Recognition of Lolium tubulin-folding cofactor A by a nanobody

The target was tubulin-folding cofactor A-like isoform X1 from the ryegrass Lolium, and the sequence used may represent one domain of the protein.

Target sequence: MATLRSLKIKTSTCMRVARELRSYEEVVGREAAKTAVMKNRGADLDDLKQQQENVLAESRMMVPDCHKRLDAAVADLKATLAELMR

The binder was a 120-residue nanobody, numbered sequentially along its chain rather than by an antibody convention.

Starting nanobody: QVQLQESGGGLVQPGGSLRLSCAASGSIKGIDDMGWYRQDPGKGRELVALILPDGDTDYAGSVKGRFTISRDNAKNTVYLEMSSLKPEDTAVYYCNADIVLRGGRVHNFWGQGTQVTVSS

A model of the two together, with the target as the first chain:
């Protein structure tokens, strides 16, 4: 079932998941910096902290998931390439 | 700055149809891959449909023949036409896109999500 079209789609999947991982890591860094600034300014910590903590927690949970998905996508791409190269 | 905004979710009976939209806004040069994911509570996000810049598509097996993804590059919008909806399709649906920023970098973005509920 390996085709050039399937190889293209699986390559796209690898690139998208890799970009997705970078995006989560950048969100974690940005939201952590934003939270630190607001604490220094004495903003209403309950409202802003809770919203930012939820976003930060989601991103941290998604990083291990993205690593697992990237590994699977790369393995699938390699299998597809090996089949085409027979 | 760059934002993806989903719309079109809601409550629908089994066998019904919905059309989801996701519009990209902000300072963007263009959009590469676009797609829809869905997520049940406590689970990871599952790819539902993907559309490449050249129009090629890929679908999760569970939605093939029932869902259709399309894009309007002039509006920076991706659509998901959902038909023959089942209770199993109940989830929060997220838009995801690789967006070419004005400086040429490609960066991945998620939307906020839109709830789809299929129930009698």
């Amino acid at each position: 079932m390996a085709t050039l079209r399937s190889l293209k789609i699986k390559t796209s999947t690898c690139m998208r998941v890799a970009r997705e991982l970078r995006s989560y890591e950048e969100v974690v860094g940005r939201e952590a910096a934003k939270t630190a600034v607001m604490k220094n300014r004495g903003a209403d910590l309950d409202d802003l902290k809770q919203q930012q903590e939820n976003v930060l927690a989601e991103s941290r949970m998604m990083v291990p998931d993205c690593h697992k998905r990237l590994d699977a996508a790369v393995a699938d791409l390699k299998a597809t390439l090996a089949e085409l190269m027979r | 700055q760059v934002q993806l905004q989903e719309s079109g979710g809601g409550l629908v009976q089994p066998g019904g149809s919905l059309r989801l939209s996701c519009a990209a806004s902000g300072s963007i040069k263009g959009i590469d891959d676009m797609g829809w994911y869905r997520q049940d509570p406590g689970k990871g996000r599952e790819l539902v449909a993907l559309i490449l810049p050249d129009g090629d598509t890929d679908y999760a097996g569970s939605v093939k023949g029932r869902f259709t993804i399309s894009r309007d590059n002039a509006k920076n919008t991706v659509y998901l036409e959902m038909s023959s909806l089942k209770p199993e399709d109940t989830a929060v649906y997220y838009c995801n896109a690789d967006i070419v920023l004005r400086g040429g970098r490609v960066h991945n973005f998620w939307g906020q999500g839109t709830q789809v509920t299929v129930s009698s």

The site lay on the target's helices, chiefly between Arg5 and Arg30, where charged and polar side chains were interspersed with hydrophobic ones such as Ile9 and Val17. All structures and binding effects described here were computed, not measured. Each variant was compared with the baseline, the best design up to that point. The first baseline was the starting nanobody, for which no reliable binding orientation emerged.

Against this baseline, L52N was predicted to lose on binding. The substitution put a polar amide in place of a hydrophobic side chain in CDR2. Neither design could be placed reliably on the target, so contacts could not explain the difference, and Leu52 was kept.

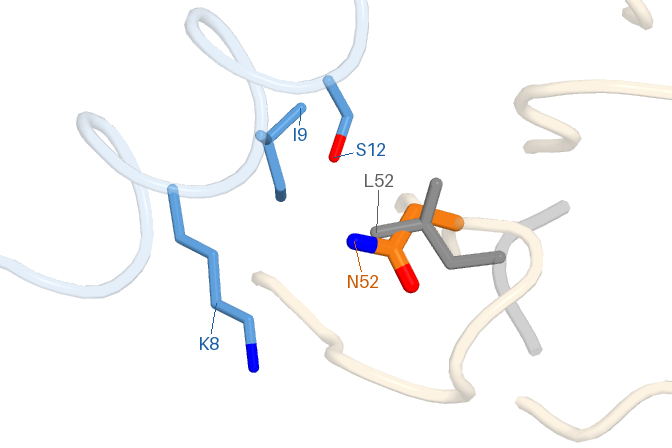
L52N near target Lys8, Ile9 and Ser12, with the old side chain in gray, the new one in orange and target residues in blue. These views use one predicted model apiece and draw its polar contacts as dashes; only those that persist from model to model count as bonds in the text.

L50F merited attention because it greatly improved predicted binding. With Leu50 in CDR2 the complex had been ill defined, whereas Phe50 lay against target Arg16 in a credible arrangement. An aromatic face suits arginine, whose flat guanidinium group and aliphatic stem can both rest on a ring, and this may have helped settle the nanobody. The variant became the baseline.

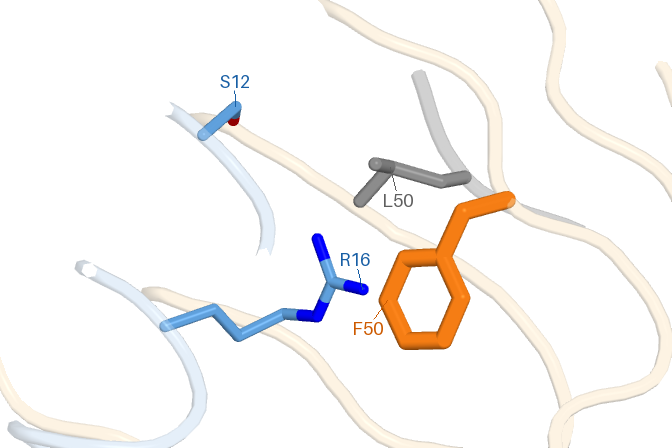
L50F with target Ser12 and Arg16.

With D33N, predicted binding became much worse. In CDR1, Asp33 had formed a hydrogen bond to target Ser12 and a salt bridge with Arg16, and the Asn33 variant had no dependable orientation. Asparagine is nearly the same size as aspartate but neutral, which suggested that the negative charge mattered. Asp33 was retained.

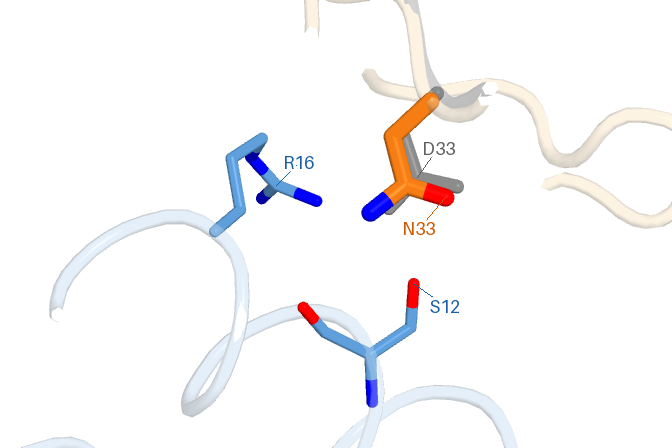
D33N laid onto the earlier design's pose, with target Ser12 and Arg16.

When F50D was made, the expected binding was far poorer. The contact between Phe50 and target Arg16 gave way to an unresolved complex. Although aspartate could in principle pair with arginine, this position appeared to need nonpolar surface more than another charge, particularly with the binder's Asp33 already engaging Arg16. Phe50 stayed.

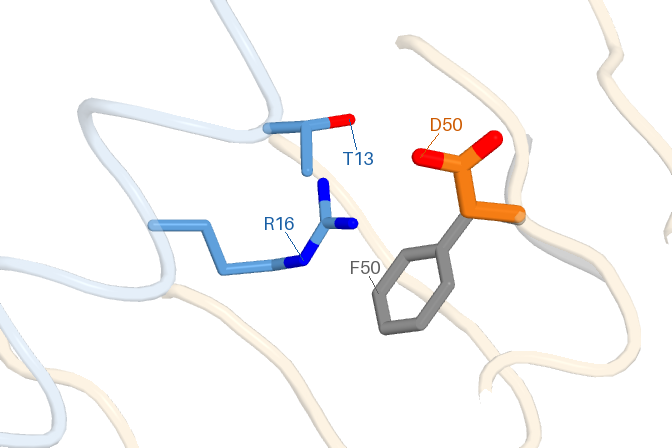
F50D laid onto the earlier design's pose, with target Thr13 and Arg16.

The D58Y variant's predicted affinity rose far above the baseline. In CDR2, Asp58 had rested against target Ile9, a hydrophobic partner ill suited to a carboxylate. Tyr58 instead met Thr13, and the nanobody shifted on the target. Its Asp54 and Asp56 lost their salt bridges to target Lys8, and Asp56 also lost its packing there. Meanwhile, framework Tyr37 gained a hydrogen bond to the backbone of target Arg16 and settled against Arg19 and Glu20.

The benefit may therefore have come as much from reseating the interface as from the new ring itself. The L50F/D58Y design became the baseline.

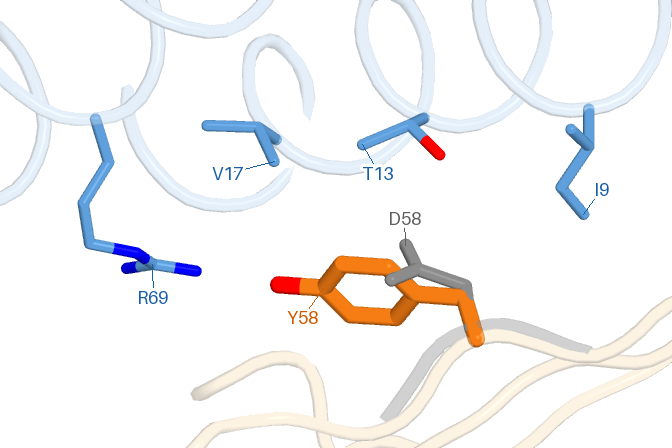
D58Y with the old binder laid onto the new pose, showing target Ile9, Thr13, Val17 and Arg69.

Relative to that baseline, N96Y was predicted to lose heavily. Asn96 in CDR3 had made a hydrogen bond to target Arg16, and with tyrosine no reliable complex was found. A bulky ring probably could not reproduce the geometry of the short amide, so Asn96 was kept.

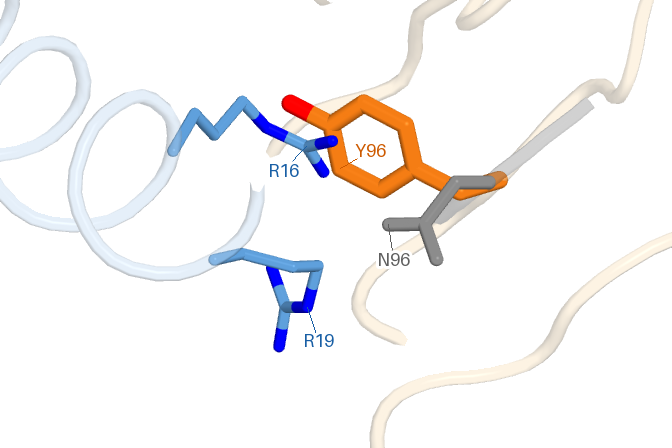
N96Y laid onto the earlier design's pose, with target Arg16 and Arg19.

F50Y was of interest because it severely impaired predicted binding. In the shifted interface, Phe50 nestled among target Ile9, Ser12, Thr13 and Arg16, but the Tyr50 variant could not be positioned with confidence. The only addition was a hydroxyl, which may have lacked either room or a hydrogen-bonding partner. The substitution was discarded.

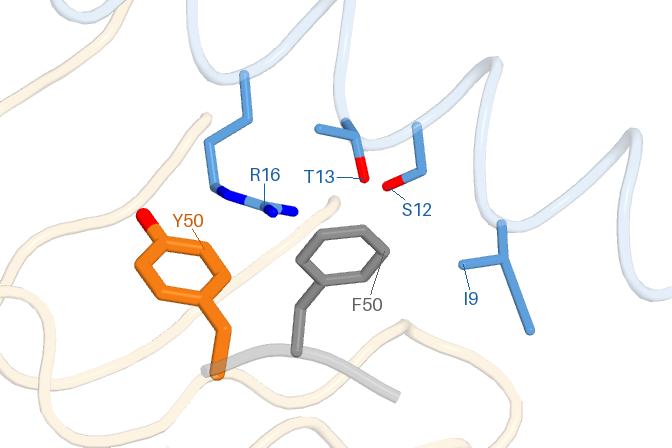
F50Y with target Ile9, Ser12, Thr13 and Arg16.

In the case of A97G, computed binding fell sharply. Ala97 in CDR3 had only grazed target Arg16, yet the glycine variant lost its defined orientation. So slight a contact did not explain the result; greater backbone flexibility at the base of the loop was one possibility. Ala97 remained.

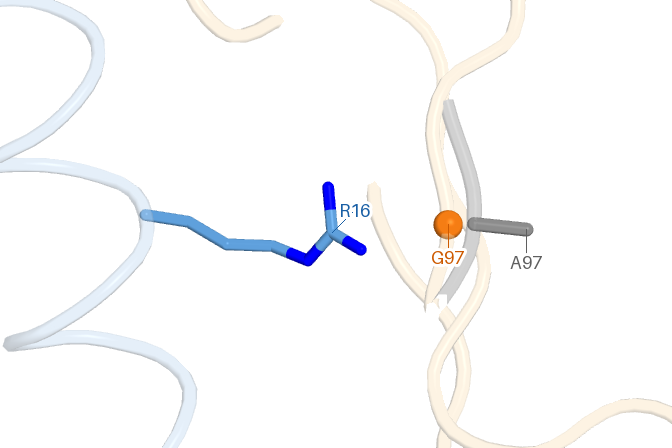
A97G laid onto the earlier design's pose, with target Arg16.

Once D98N was introduced, binding was expected to be much poorer. Asp98 in CDR3 had been in only marginal contact with target Arg16 and Arg19, but its neutral counterpart yielded no convincing complex. Electrostatic attraction extends beyond direct contact, so the carboxylate may have helped offset these arginines. Asp98 was preserved.

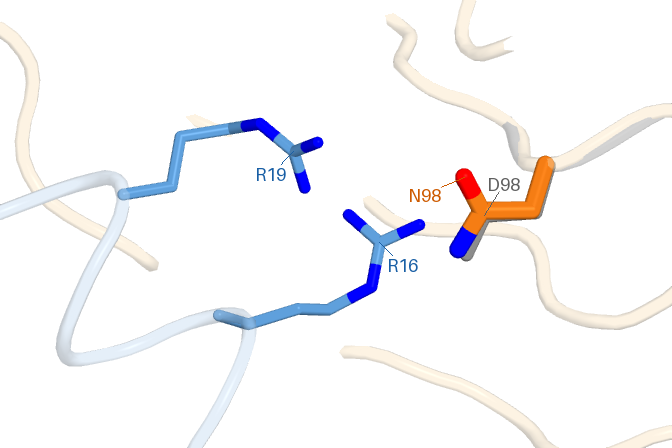
D98N laid onto the earlier design's pose, with target Arg16 and Arg19.

The D98Q variant's modelled affinity sank far below the baseline. Glutamine offered a longer reach toward target Arg16 and Arg19, at whose fringe Asp98 had sat, but the orientation was again uncertain. Both amides removed the charge, consistent with an electrostatic role, although an effect on loop shape could not be excluded. The baseline was unchanged.

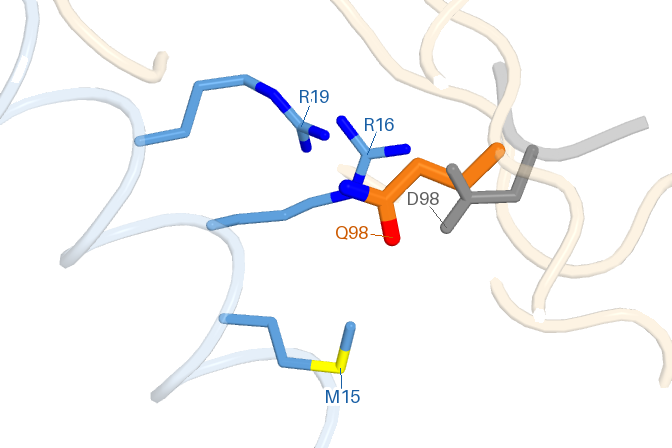
D98Q laid onto the earlier design's pose, with target Met15, Arg16 and Arg19.

Set against the baseline, F50L was a predicted loss by a wide margin. Restoring the original leucine removed the ring lying against target Ile9, Ser12, Thr13 and Arg16, and the complex became ill defined once more. Tyr58 thus did not compensate, and hydrophobicity alone seemed insufficient at position 50. Phenylalanine was kept.

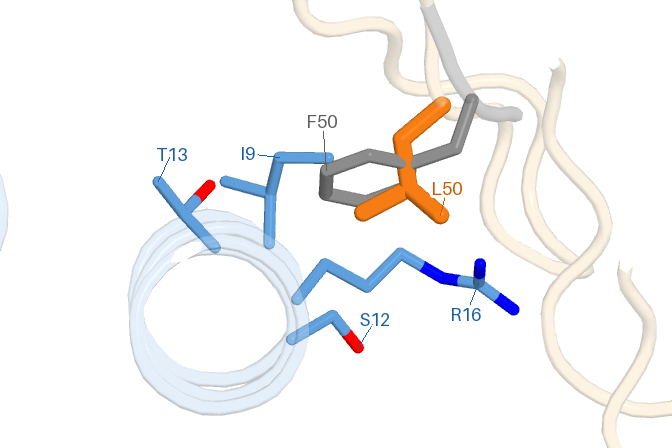
F50L laid onto the earlier design's pose, with target Ile9, Ser12, Thr13 and Arg16.

N108T deserved a look because it greatly weakened computed binding. Asn108 in CDR3 had both lain against target Arg19 and hydrogen-bonded to it, whereas the threonine variant found no trustworthy placement. Threonine is also polar, but its shorter, branched side chain may have been unable to reach the same partner. Asn108 stayed.

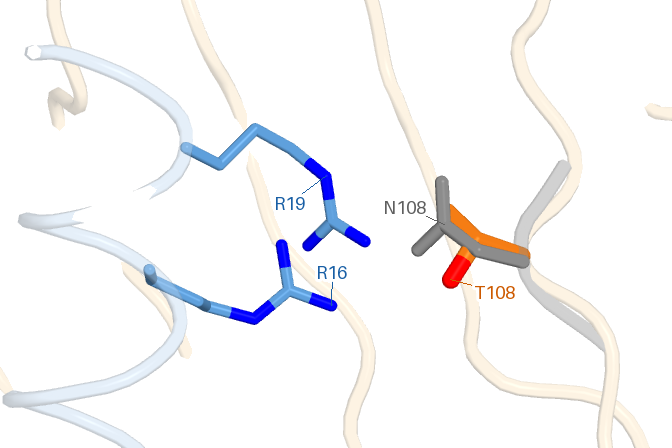
N108T laid onto the earlier design's pose, with target Arg16 and Arg19.

As for N96K, predicted binding deteriorated greatly, and no clear orientation survived. Lysine replaced an amide that had hydrogen-bonded to target Arg16 with a long cation likely to repel it. Since neutral tyrosine had also fared poorly, size or loss of the amide could have mattered as well as charge. Asn96 was again retained.

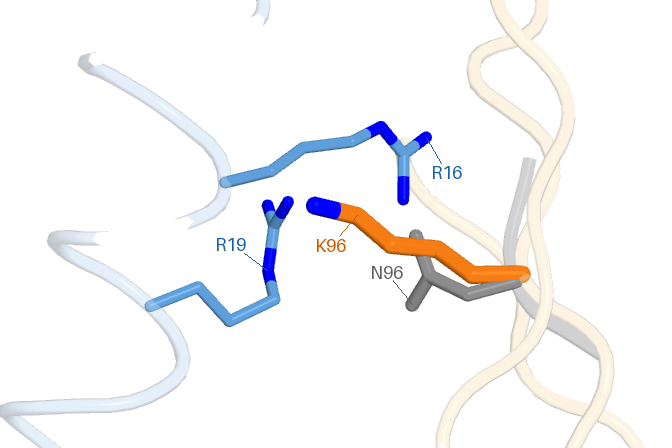
N96K laid onto the earlier design's pose, with target Arg16 and Arg19.

When Y58H was made, the expected binding was far weaker. The complex remained defined, but His58 touched target Ile9, as the original aspartate had, rather than Thr13. The smaller, more polar ring apparently could not supply the reach or surface of tyrosine, and Tyr58 was kept.

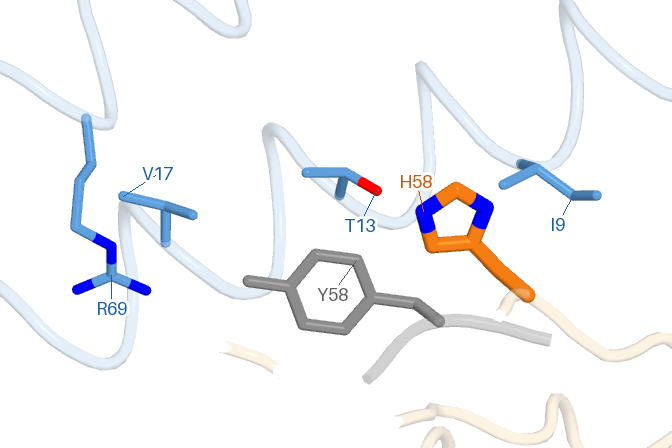
Y58H with target Ile9, Thr13, Val17 and Arg69.

The L52M variant's predicted affinity dropped far below the baseline. Leu52 had fitted against target Lys8 and Ile9, while methionine left the nanobody without a reliable placement. Taken with the earlier asparagine result, this suggested a preference for compact, branched hydrocarbon over a polar or more flexible side chain. Leu52 remained.

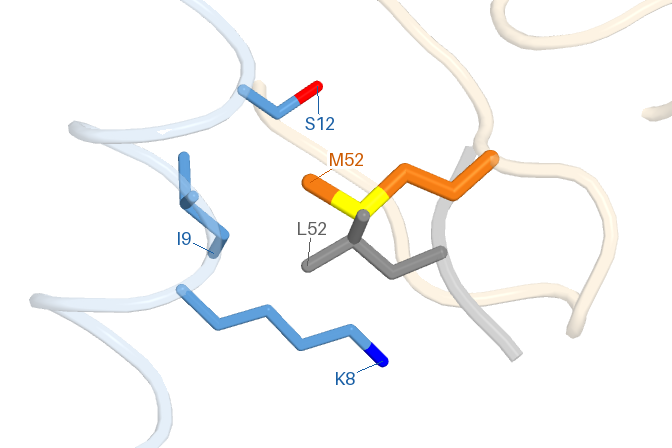
L52M with target Lys8, Ile9 and Ser12.

Against the baseline, F50P was predicted to lose, though less severely than the other replacements of Phe50. Pro50 kept contact with target Ile9 but gave up Ser12, Thr13 and Arg16, and the nanobody shifted. Its Asp33 gained packing against Ser12 and Arg16, while its Tyr37 exchanged the hydrogen bond to the Arg16 backbone for a different one to that residue and lost contact with Arg19 and Glu20. This rearrangement may have partly compensated for the missing ring, but the substitution was not adopted.

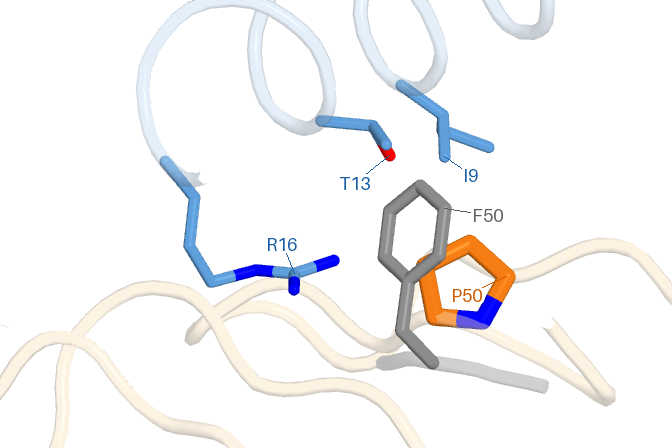
F50P with the old binder laid onto the new pose, showing target Ile9, Thr13 and Arg16.

The best design overall was L50F/D58Y. It was predicted to bind far better than the starting nanobody, with moderate confidence in the modelled interface.

Final nanobody: QVQLQESGGGLVQPGGSLRLSCAASGSIKGIDDMGWYRQDPGKGRELVAFILPDGDTYYAGSVKGRFTISRDNAKNTVYLEMSSLKPEDTAVYYCNADIVLRGGRVHNFWGQGTQVTVSS

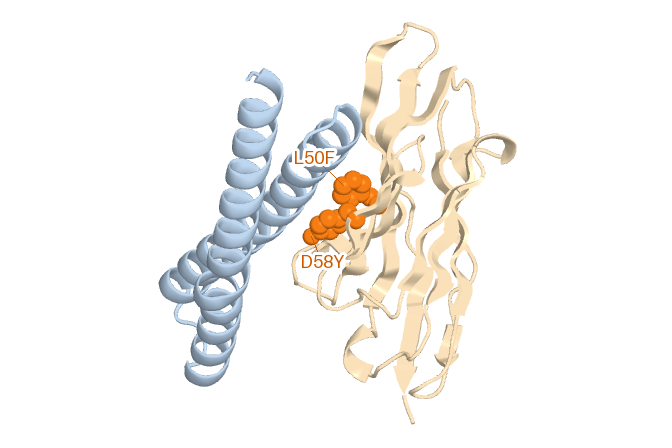
The whole final complex, with the target in pale blue, the binder in pale orange and the side chains that differ from the start as orange spheres.

For this target, the predictions favored nonpolar contacts along one helical face, supported by acids and amides around its arginines. In the binder, position 50 called for phenylalanine against target Ile9, Ser12, Thr13 and Arg16, position 52 for leucine against Lys8 and Ile9, and position 58 for tyrosine against Thr13. Target Arg16 was the polar center, served by the charge of Asp33 and the amide of Asn96. Binder Asn108 engaged target Arg19, while Ala97 and Asp98 were preferred despite making little direct contact.

Other binder residues contributed to the modelled interface but were never varied. Asp54 and Asp56 formed salt bridges with target Arg5. In the framework, Tyr37 and Leu47 lay across the region of Arg16 and Glu20, Trp110 rested against Arg19, and Arg45 made a backbone hydrogen bond with Ser23.

The predictions argued against neutralizing the acids at 33 and 98, placing bulk or positive charge at 96, and introducing glycine at 97. Even conservative changes at 50, 52, 58 and 108 were disfavored, suggesting that this surface required the particular shape of each side chain as well as its chemical class.